# A nanobody against Lactobacillus ClpP

The target was the Clp protease ClpP from Lactobacillus: MVTIPMNGEVIPSDYADVYDYLGYESINPKAVKQALNEANGSDVELEINSPGGYVDAGSEIYTALKEYPGKVTAKITGQACSAASWIALAADRVEMSPTAQMMIHSCLL

The starting nanobody, numbered sequentially, was: DVQLQASGGGSVQAGGSLRLSCVASQNILSFKFTGWYRQVPGSQRERVALIFDDLPLYAGSVEGRFTISRDNAKNSIYLQMNNLKPEDSAVYYCRASNNSDYWGQGTQVTVSS

Predicted structure:
């Protein structure tokens, strides 16, 4: 089981250096694809806490997760809104922590 | 439907200056990122400068020579290019981003030695 943390805004990969410079957490397609390649078909768990962000970046991540050959579980540790809800829905299974349920109803649905 | 109209390109001699303008069809405060990119034929488009909120950031190759700014009342983004070099010759594109990306049509900058 490989854990992929997915915290912060969903962004295009070419903005990642800006977020890194400013000390902001982010989720971007290049980093997700690299983590999936490193997992090499093993089962993965996504730990998601994200308000969402860029639609095209979220769609790219969704596609990468759908094409991943291993089992994908999304664990919502905070919120999964907008583009992040698409990422969570790409998983084979979605799990929520008890406190995340209060935040997810307005975002995920 | 956002439209970005880029202008201000042209031909100058090395050491010269140009000012590029990009007019948006809507309030530029609605964009988290506004910036300028450039492309030489056969190469990938590269970021030259951008504003994140009010923070300007520059590529190393142009830092100290180029200044990005904006005028919110005119919905315009500017790139002041000083001490131009032949390697700055490219098509320059403005970009504005929120949850989606929008690009201008480009304006040609040609710097002769």
């Amino acid at each position: 089981m490989v854990t992929i943390p997915m915290n912060g805004e969903v962004i295009p990969s070419d903005y990642a250096d800006v977020y890194d410079y400013l000390g902001y957490e982010s989720i971007n397609p290049k980093a997700v694809k690299q983590a999936l390649n490193e997992a090499n078909g093993s089962d993965v768990e996504l730990e998601i806490n994200s308000p969402g962000g860029y639609v095209d970046a979220g769609s790219e991540i969704y596609t990468a997760l759908k094409e991943y050959p291993g089992k994908v579980t999304a664990k919502i540790t905070g919120q999964a809104c907008s583009a992040a809800s698409w990422i969570a829905l790409a998983a084979d299974r979605v799990e929520m922590s008890p406190t995340a349920q209060m935040m997810i109803h307005s975002c995920l649905l | 439907d956002v439209q970005l109209q880029a202008s201000g390109g042209g031909s100058v001699q090395a050491g010269g200056s140009l000012r590029l303008s990009c007019v948006a069809s809507q309030n530029i405060l609605s964009f988290k990122f506004t910036g300028w990119y450039r492309q030489v034929p056969g190469s990938q488009r590269e970021r030259v400068a951008l504003i994140f909120d009010d923070l300007p950031l520059y590529a190393g190759s142009v830092e100290g020579r180029f200044t990005i700014s904006r005028d919110n009342a005119k919905n315009s983004i500017y790139l002041q290019m000083n001490n131009l070099k032949p390697e700055d010759s490219a098509v320059y594109y403005c970009r504005a981003s929120n949850n989606s990306d929008y690009w201008g049509q480009g304006t040609q900058v040609t710097v002769s030695s």

Every structure and binding outcome here was predicted by computation, and none was measured.

## The binder's loops around target Y54 and V18

Trial 1 made the binder changes K32E, N98K and N99L. K32 had formed a salt bridge with target E9 and a hydrogen bond to Y19, while the backbones of N98 and N99 had bonded to target Y54 and V55, respectively. For this variant, binding probably improved, and it became the incumbent. E32 hydrogen-bonded to Y54, K98 only grazed it, and L99 kept the backbone bond while packing against target G53. These gains may have outweighed placing E32 beside the like-charged E9.

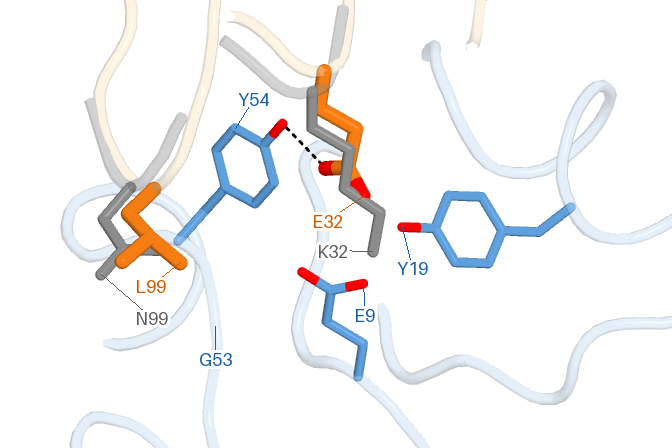
Binder changes N99L and K32E near target E9, Y19, G53 and Y54, with old side chains gray, new ones orange and target residues blue. Only one of the repeated predictions is pictured each time, with dashes for its possible hydrogen bonds; some don't hold up in repeat predictions, and the text doesn't count them.

Trial 2 tried E32D, R95K and S100L. E32 had bonded to target Y54, and S100 had brushed Y54 and V55. R95 had salt-bridged target D14 while bonding to and packing against Y15. The binder was expected to bind far less tightly, and no reliable pose emerged. Lysine keeps the charge but lacks arginine's flat, multi-donor tip, one possible cause.

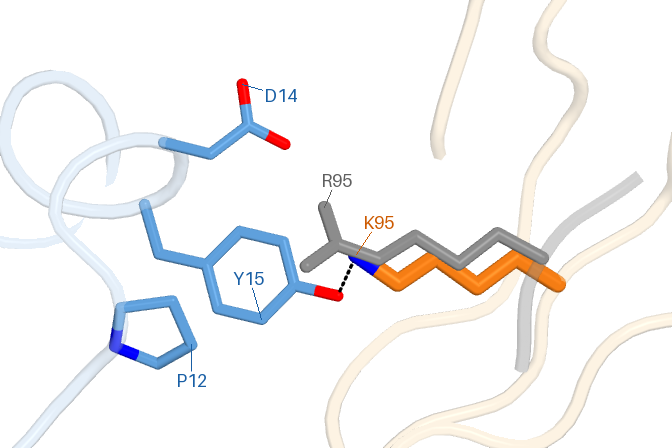
R95K beside target P12, D14 and Y15.

Trial 3 brought F52L, L57I and L99Y. F52 had rested against target V18, L22 and Y24, L57 against V18, and L99 against G53. What these produced was weaker predicted binding. I57 and Y99 preserved the old contacts, while L52 kept only L22. Losing the ring beside V18 may have mattered, though it was not tested alone.

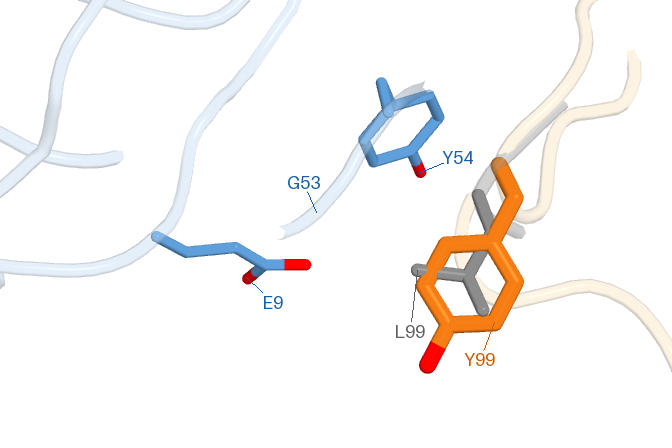
L99Y beside target E9, G53 and Y54.

Trial 4 combined L57P and S100G, at residues that had packed against target V18 and skimmed Y54 and V55, respectively. Predicted binding held about steady, and the incumbent stayed. Binder P57 and L50 both let go of V18, but binder L55 picked up target L22, perhaps in compensation.

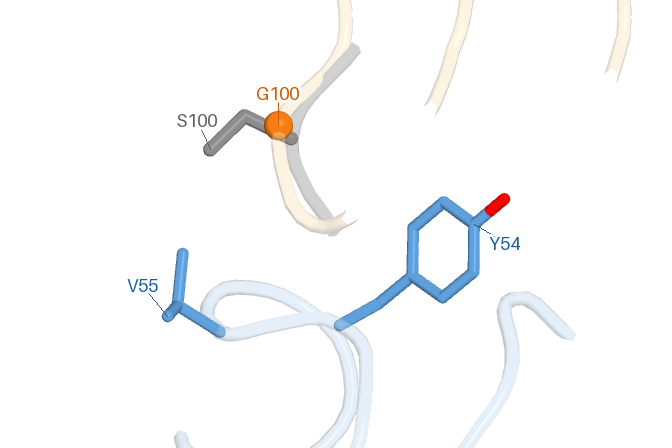
S100G beside target Y54 and V55.

Trial 5 introduced L29A, D53G and L99G. Binder L29 and D53 had made no lasting contact, while L99 had met target G53 and V55. With these changes, predicted affinity was roughly level, so none was kept. G99 lost the packing but retained the backbone bond to V55, suggesting that leucine's side chain contributed little.

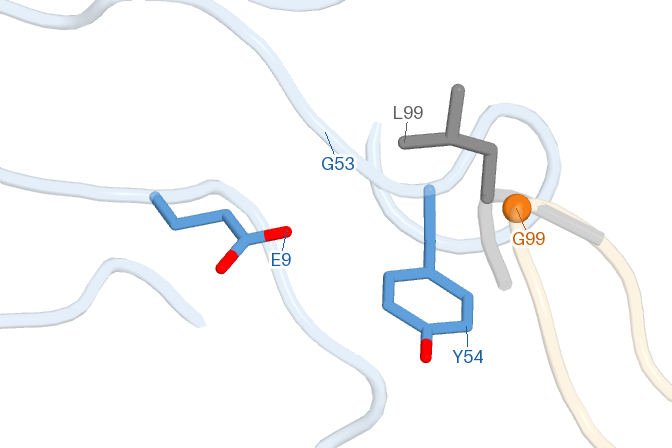
L99G beside target E9, G53 and Y54.

## The surface around target D14 and Y15

Trial 6 tested F33Y, L50V and L99M. F33 had lain against target Y15, V18 and Y19, L50 against V18, and L99 against G53. For this variant, binding probably deteriorated sharply, and the complex could not be modelled with confidence. A hydroxyl added within a hydrophobic patch could be costly, as could shortening L50.

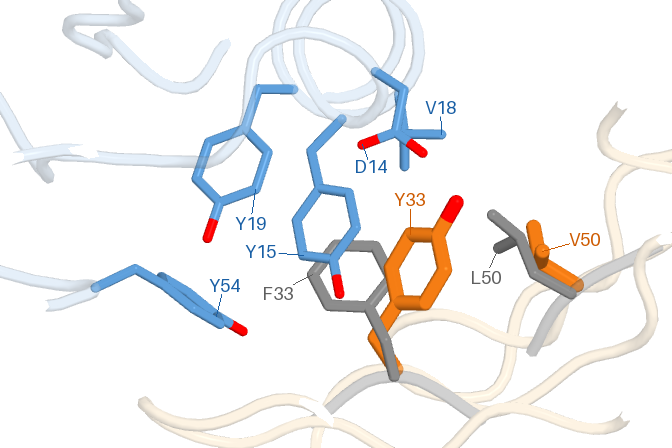
F33Y and L50V among target D14, Y15, V18, Y19 and Y54.

Trial 7 paired F33V with R95G. Both original residues had touched target Y15, with F33 also covering V18 and Y19, and R95 pairing with D14. The binder was expected to bind much less tightly. It had no dependable pose, plausibly because a ring and a charged anchor had been removed together.

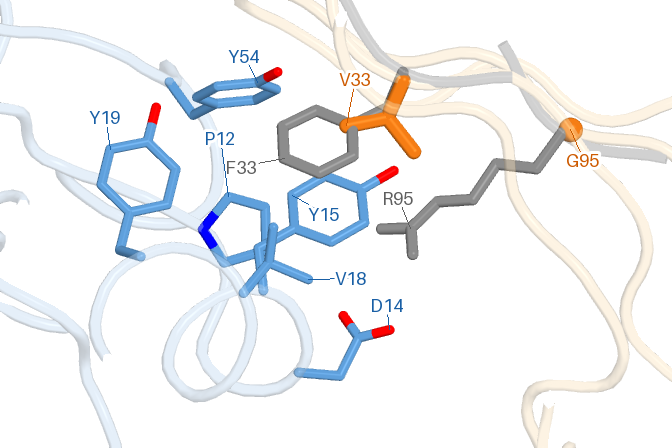
F33V and R95G, laid onto the incumbent's pose, with target P12, D14, Y15, V18, Y19 and Y54.

Trial 8 made R95L and L99F, replacing the partner of target D14 and Y15 and the residue against G53 and V55. The result was weaker predicted binding. L95 had no salt bridge and scarcely reached Y15, F99 lost the backbone bond, and neighbouring hydrogen bonds rearranged. Those losses probably explained the decline, although a pose survived without the arginine.

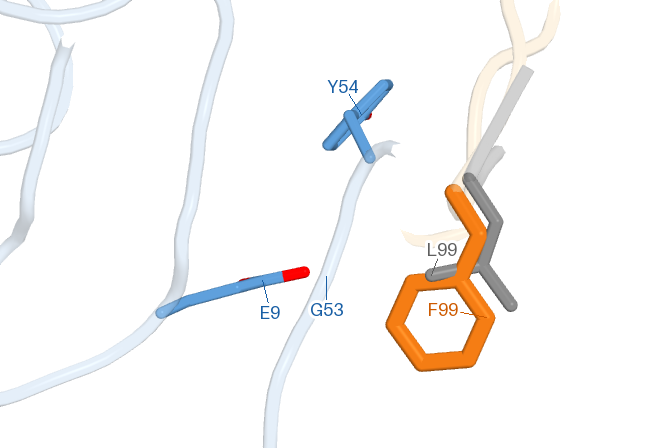
L99F beside target E9, G53 and Y54.

Trial 9 tried F33L, R95K and K98L. F33 and R95 had shared target Y15 and reached its neighbours, whereas K98 had only skirted Y54. Predicted binding weakened greatly, leaving no trustworthy pose. Keeping hydrophobicity at 33 and charge at 95 had not sufficed, so side-chain shape may have mattered too.

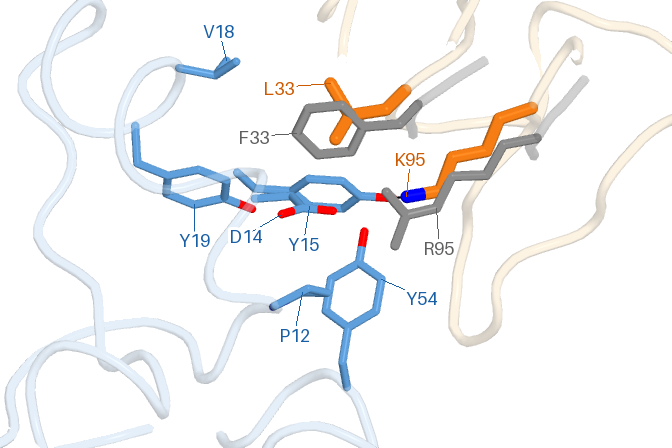
R95K and F33L among target P12, D14, Y15, V18, Y19 and Y54.

Trial 10 combined S97R and L99V. S97 had hydrogen-bonded to target Y15 and nestled against both Y15 and Y54, while L99 had met G53 and V55. Predicted affinity fell steeply, and no convincing complex formed. Arginine may have been too large for serine's place between the tyrosines, though valine's branching could also have disturbed the loop.

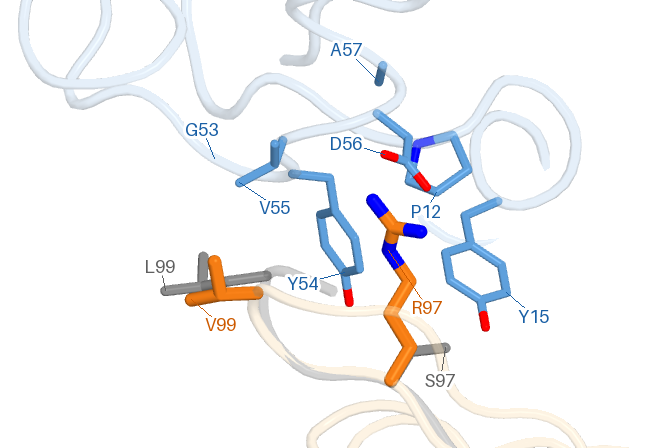
S97R and L99V, laid onto the incumbent's pose, with target P12, Y15 and G53 through A57.

## The target's helix from Y15 to L22 and the nearby loops

Trial 11 introduced L57F and S100V. L57 had packed against target V18, and S100 had lightly touched Y54 and V55. For this variant, binding probably improved, and it became the incumbent. F57 spanned both V18 and Y21, while V100 remained peripheral. The ring's wider coverage of the helix was the likelier reason, although the changes were not separated.

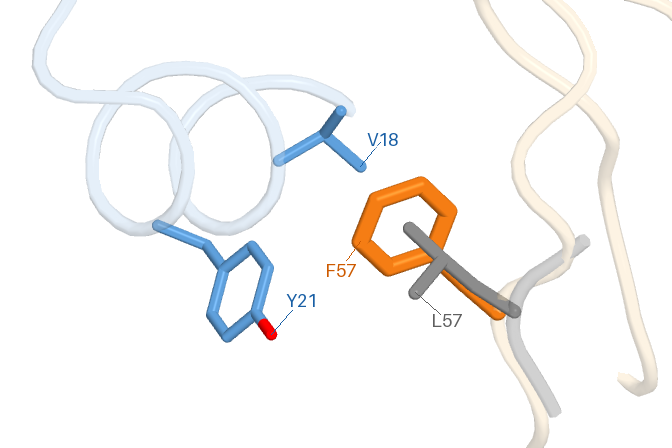
L57F beside target V18 and Y21.

Trial 12 made E32K and V100G. E32 had bonded to target Y54 from beside E9, and V100 had grazed Y54 and V55. The binder was expected to bind less tightly. K32 regained the salt bridge to E9 but lost the bond to Y54, which binder K98 now bonded through its backbone. Since glycine at 100 had appeared in a neutral variant, suspicion fell on the lysine, despite its complementary charge.

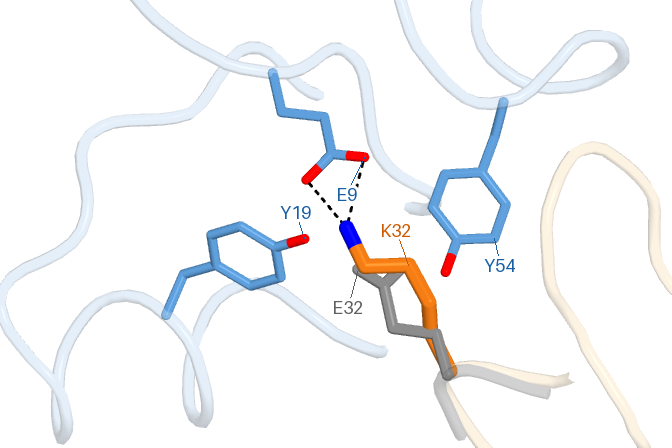
E32K beside target E9, Y19 and Y54.

Trial 13 paired F33Y with R95Y, at the residues that had flanked target Y15 and engaged V18, Y19 and D14. What this produced was far weaker predicted binding, without a credible pose. Tyrosine at 95 could not supply a salt bridge, and the extra hydroxyl at 33 was again a possible burden.

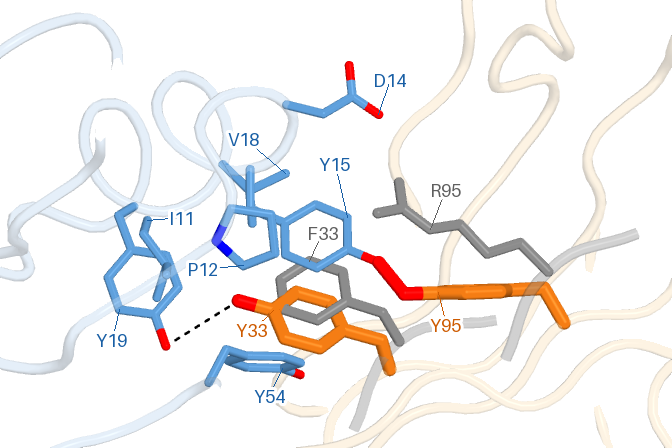
F33Y and R95Y among target I11, P12, D14, Y15, V18, Y19 and Y54.

Trial 14 brought F33W, L55N and L99D. F33 had covered target Y15, V18 and Y19, binder L55 had just reached L22, and L99 had met G53 and V55. Predicted binding weakened. W33 kept the same partners, N55 drifted out of contact, and D99 kept its backbone bond but sat near target E9. Repulsion there may have hurt, as may the loss of binder L50's packing against V18.

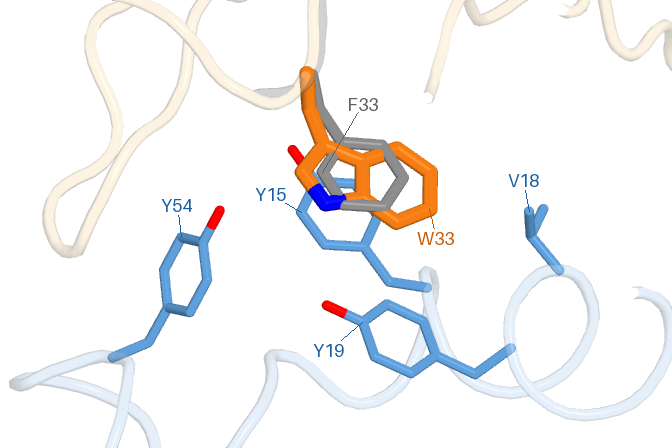
F33W against target Y15, V18, Y19 and Y54.

Trial 15 tested F52H and P56T. F52 had packed against target V18, L22 and Y24, while binder P56 had made no steady contact. Predicted affinity rose, and this variant became the incumbent. H52 retained only V18, T56 stayed clear of the target, and binder L55 gained Y21 as L50 left V18. The contacts did not explain the gain well, though removing proline might have let the loop settle differently.

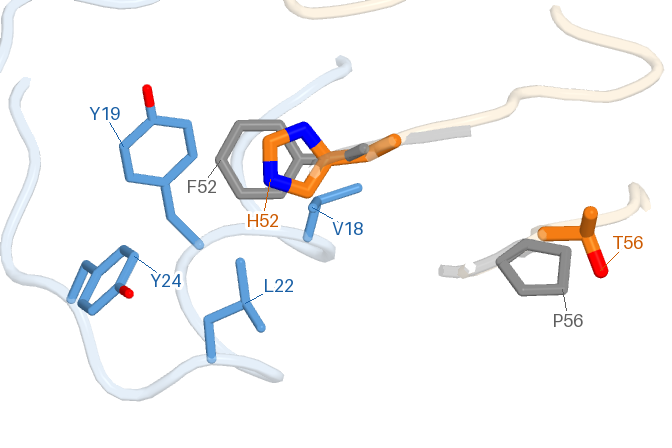
F52H and P56T with target V18, Y19, L22 and Y24.

Trial 16 tried E32W, L50M and D101W. E32 had been bonding to target Y19 and Y54, L50 had packed against Y15, and D101 had sat near the like-charged target D56. For this variant, binding probably deteriorated severely, with no reliable pose. The bulky tryptophans may have cost more than relieving charge repulsion could repay.

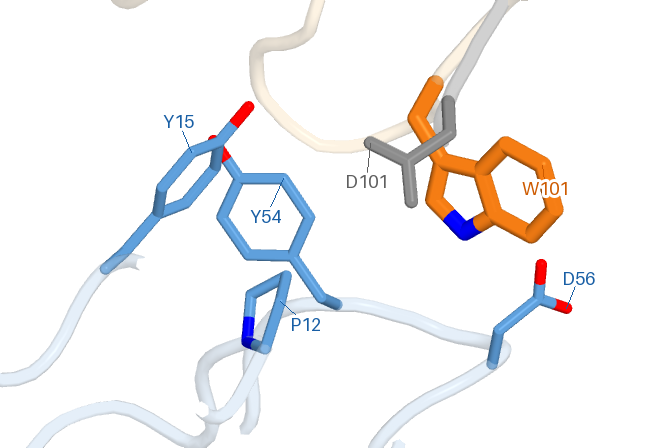
D101W, laid onto the incumbent's pose, with target P12, Y15, Y54 and D56.

Trial 17 combined L50Q, F57I and R95Y. L50 had leaned on target Y15, F57 on V18 and Y21, and R95 had held D14 and Y15. The binder was expected to bind far less tightly, and its placement was uncertain. Added polarity at 50, the lost ring at 57 and the lost charge at 95 were all plausible causes.

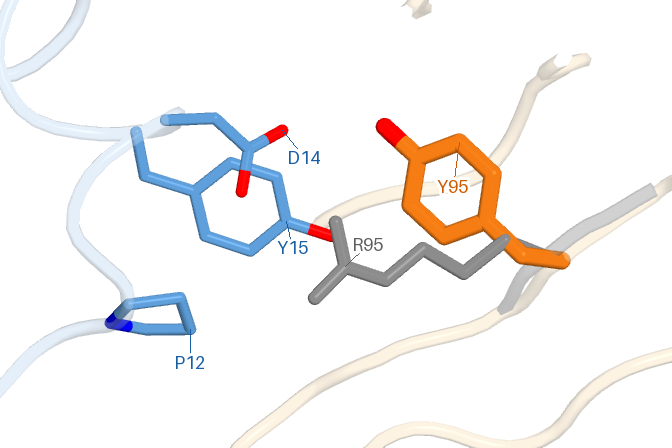
R95Y, laid onto the incumbent's pose, with target P12, D14 and Y15.

## The whole interface

The best design came from trial 15 and carried K32E, F52H, P56T, L57F, N98K, N99L and S100V. It was predicted to bind far better than the start, with moderate confidence in its interface.

Its sequence was: DVQLQASGGGSVQAGGSLRLSCVASQNILSFEFTGWYRQVPGSQRERVALIHDDLTFYAGSVEGRFTISRDNAKNSIYLQMNNLKPEDSAVYYCRASKLVDYWGQGTQVTVSS

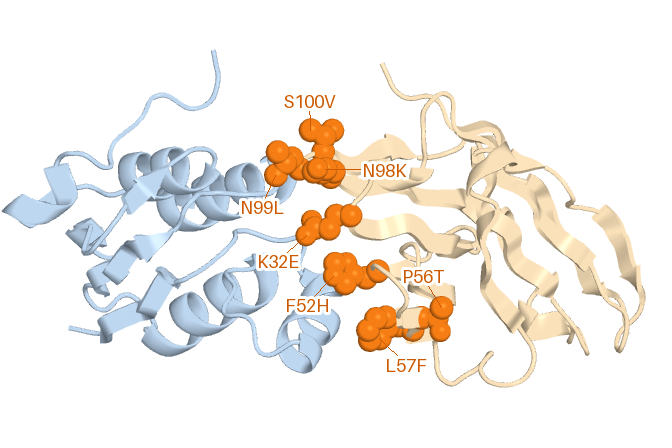
The final complex, with the target pale blue, the binder pale orange and side chains that differ from the start as orange spheres.

The predictions favored a binder that met the target's acidic edge with arginines: R95 to D14 and framework R47 to D17, supported by Y37's hydrogen bond to D14. Across target Y15, V18, Y19 and Y21, they favored phenylalanines at binder positions 33 and 57, with leucines at 50 and 55 and histidine at 52. Near target Y54, they favored glutamate at 32, a small serine at 97 and a backbone bond from 99 to target V55, which needed no large side chain.

Every variant that replaced F33, L50 or R95 fared worse, as did those with bulky residues at 32, 97 or 101, or an aromatic or acidic residue at 99. Because changes always came in groups, these cautions applied to combinations and did not establish the effect of any single substitution.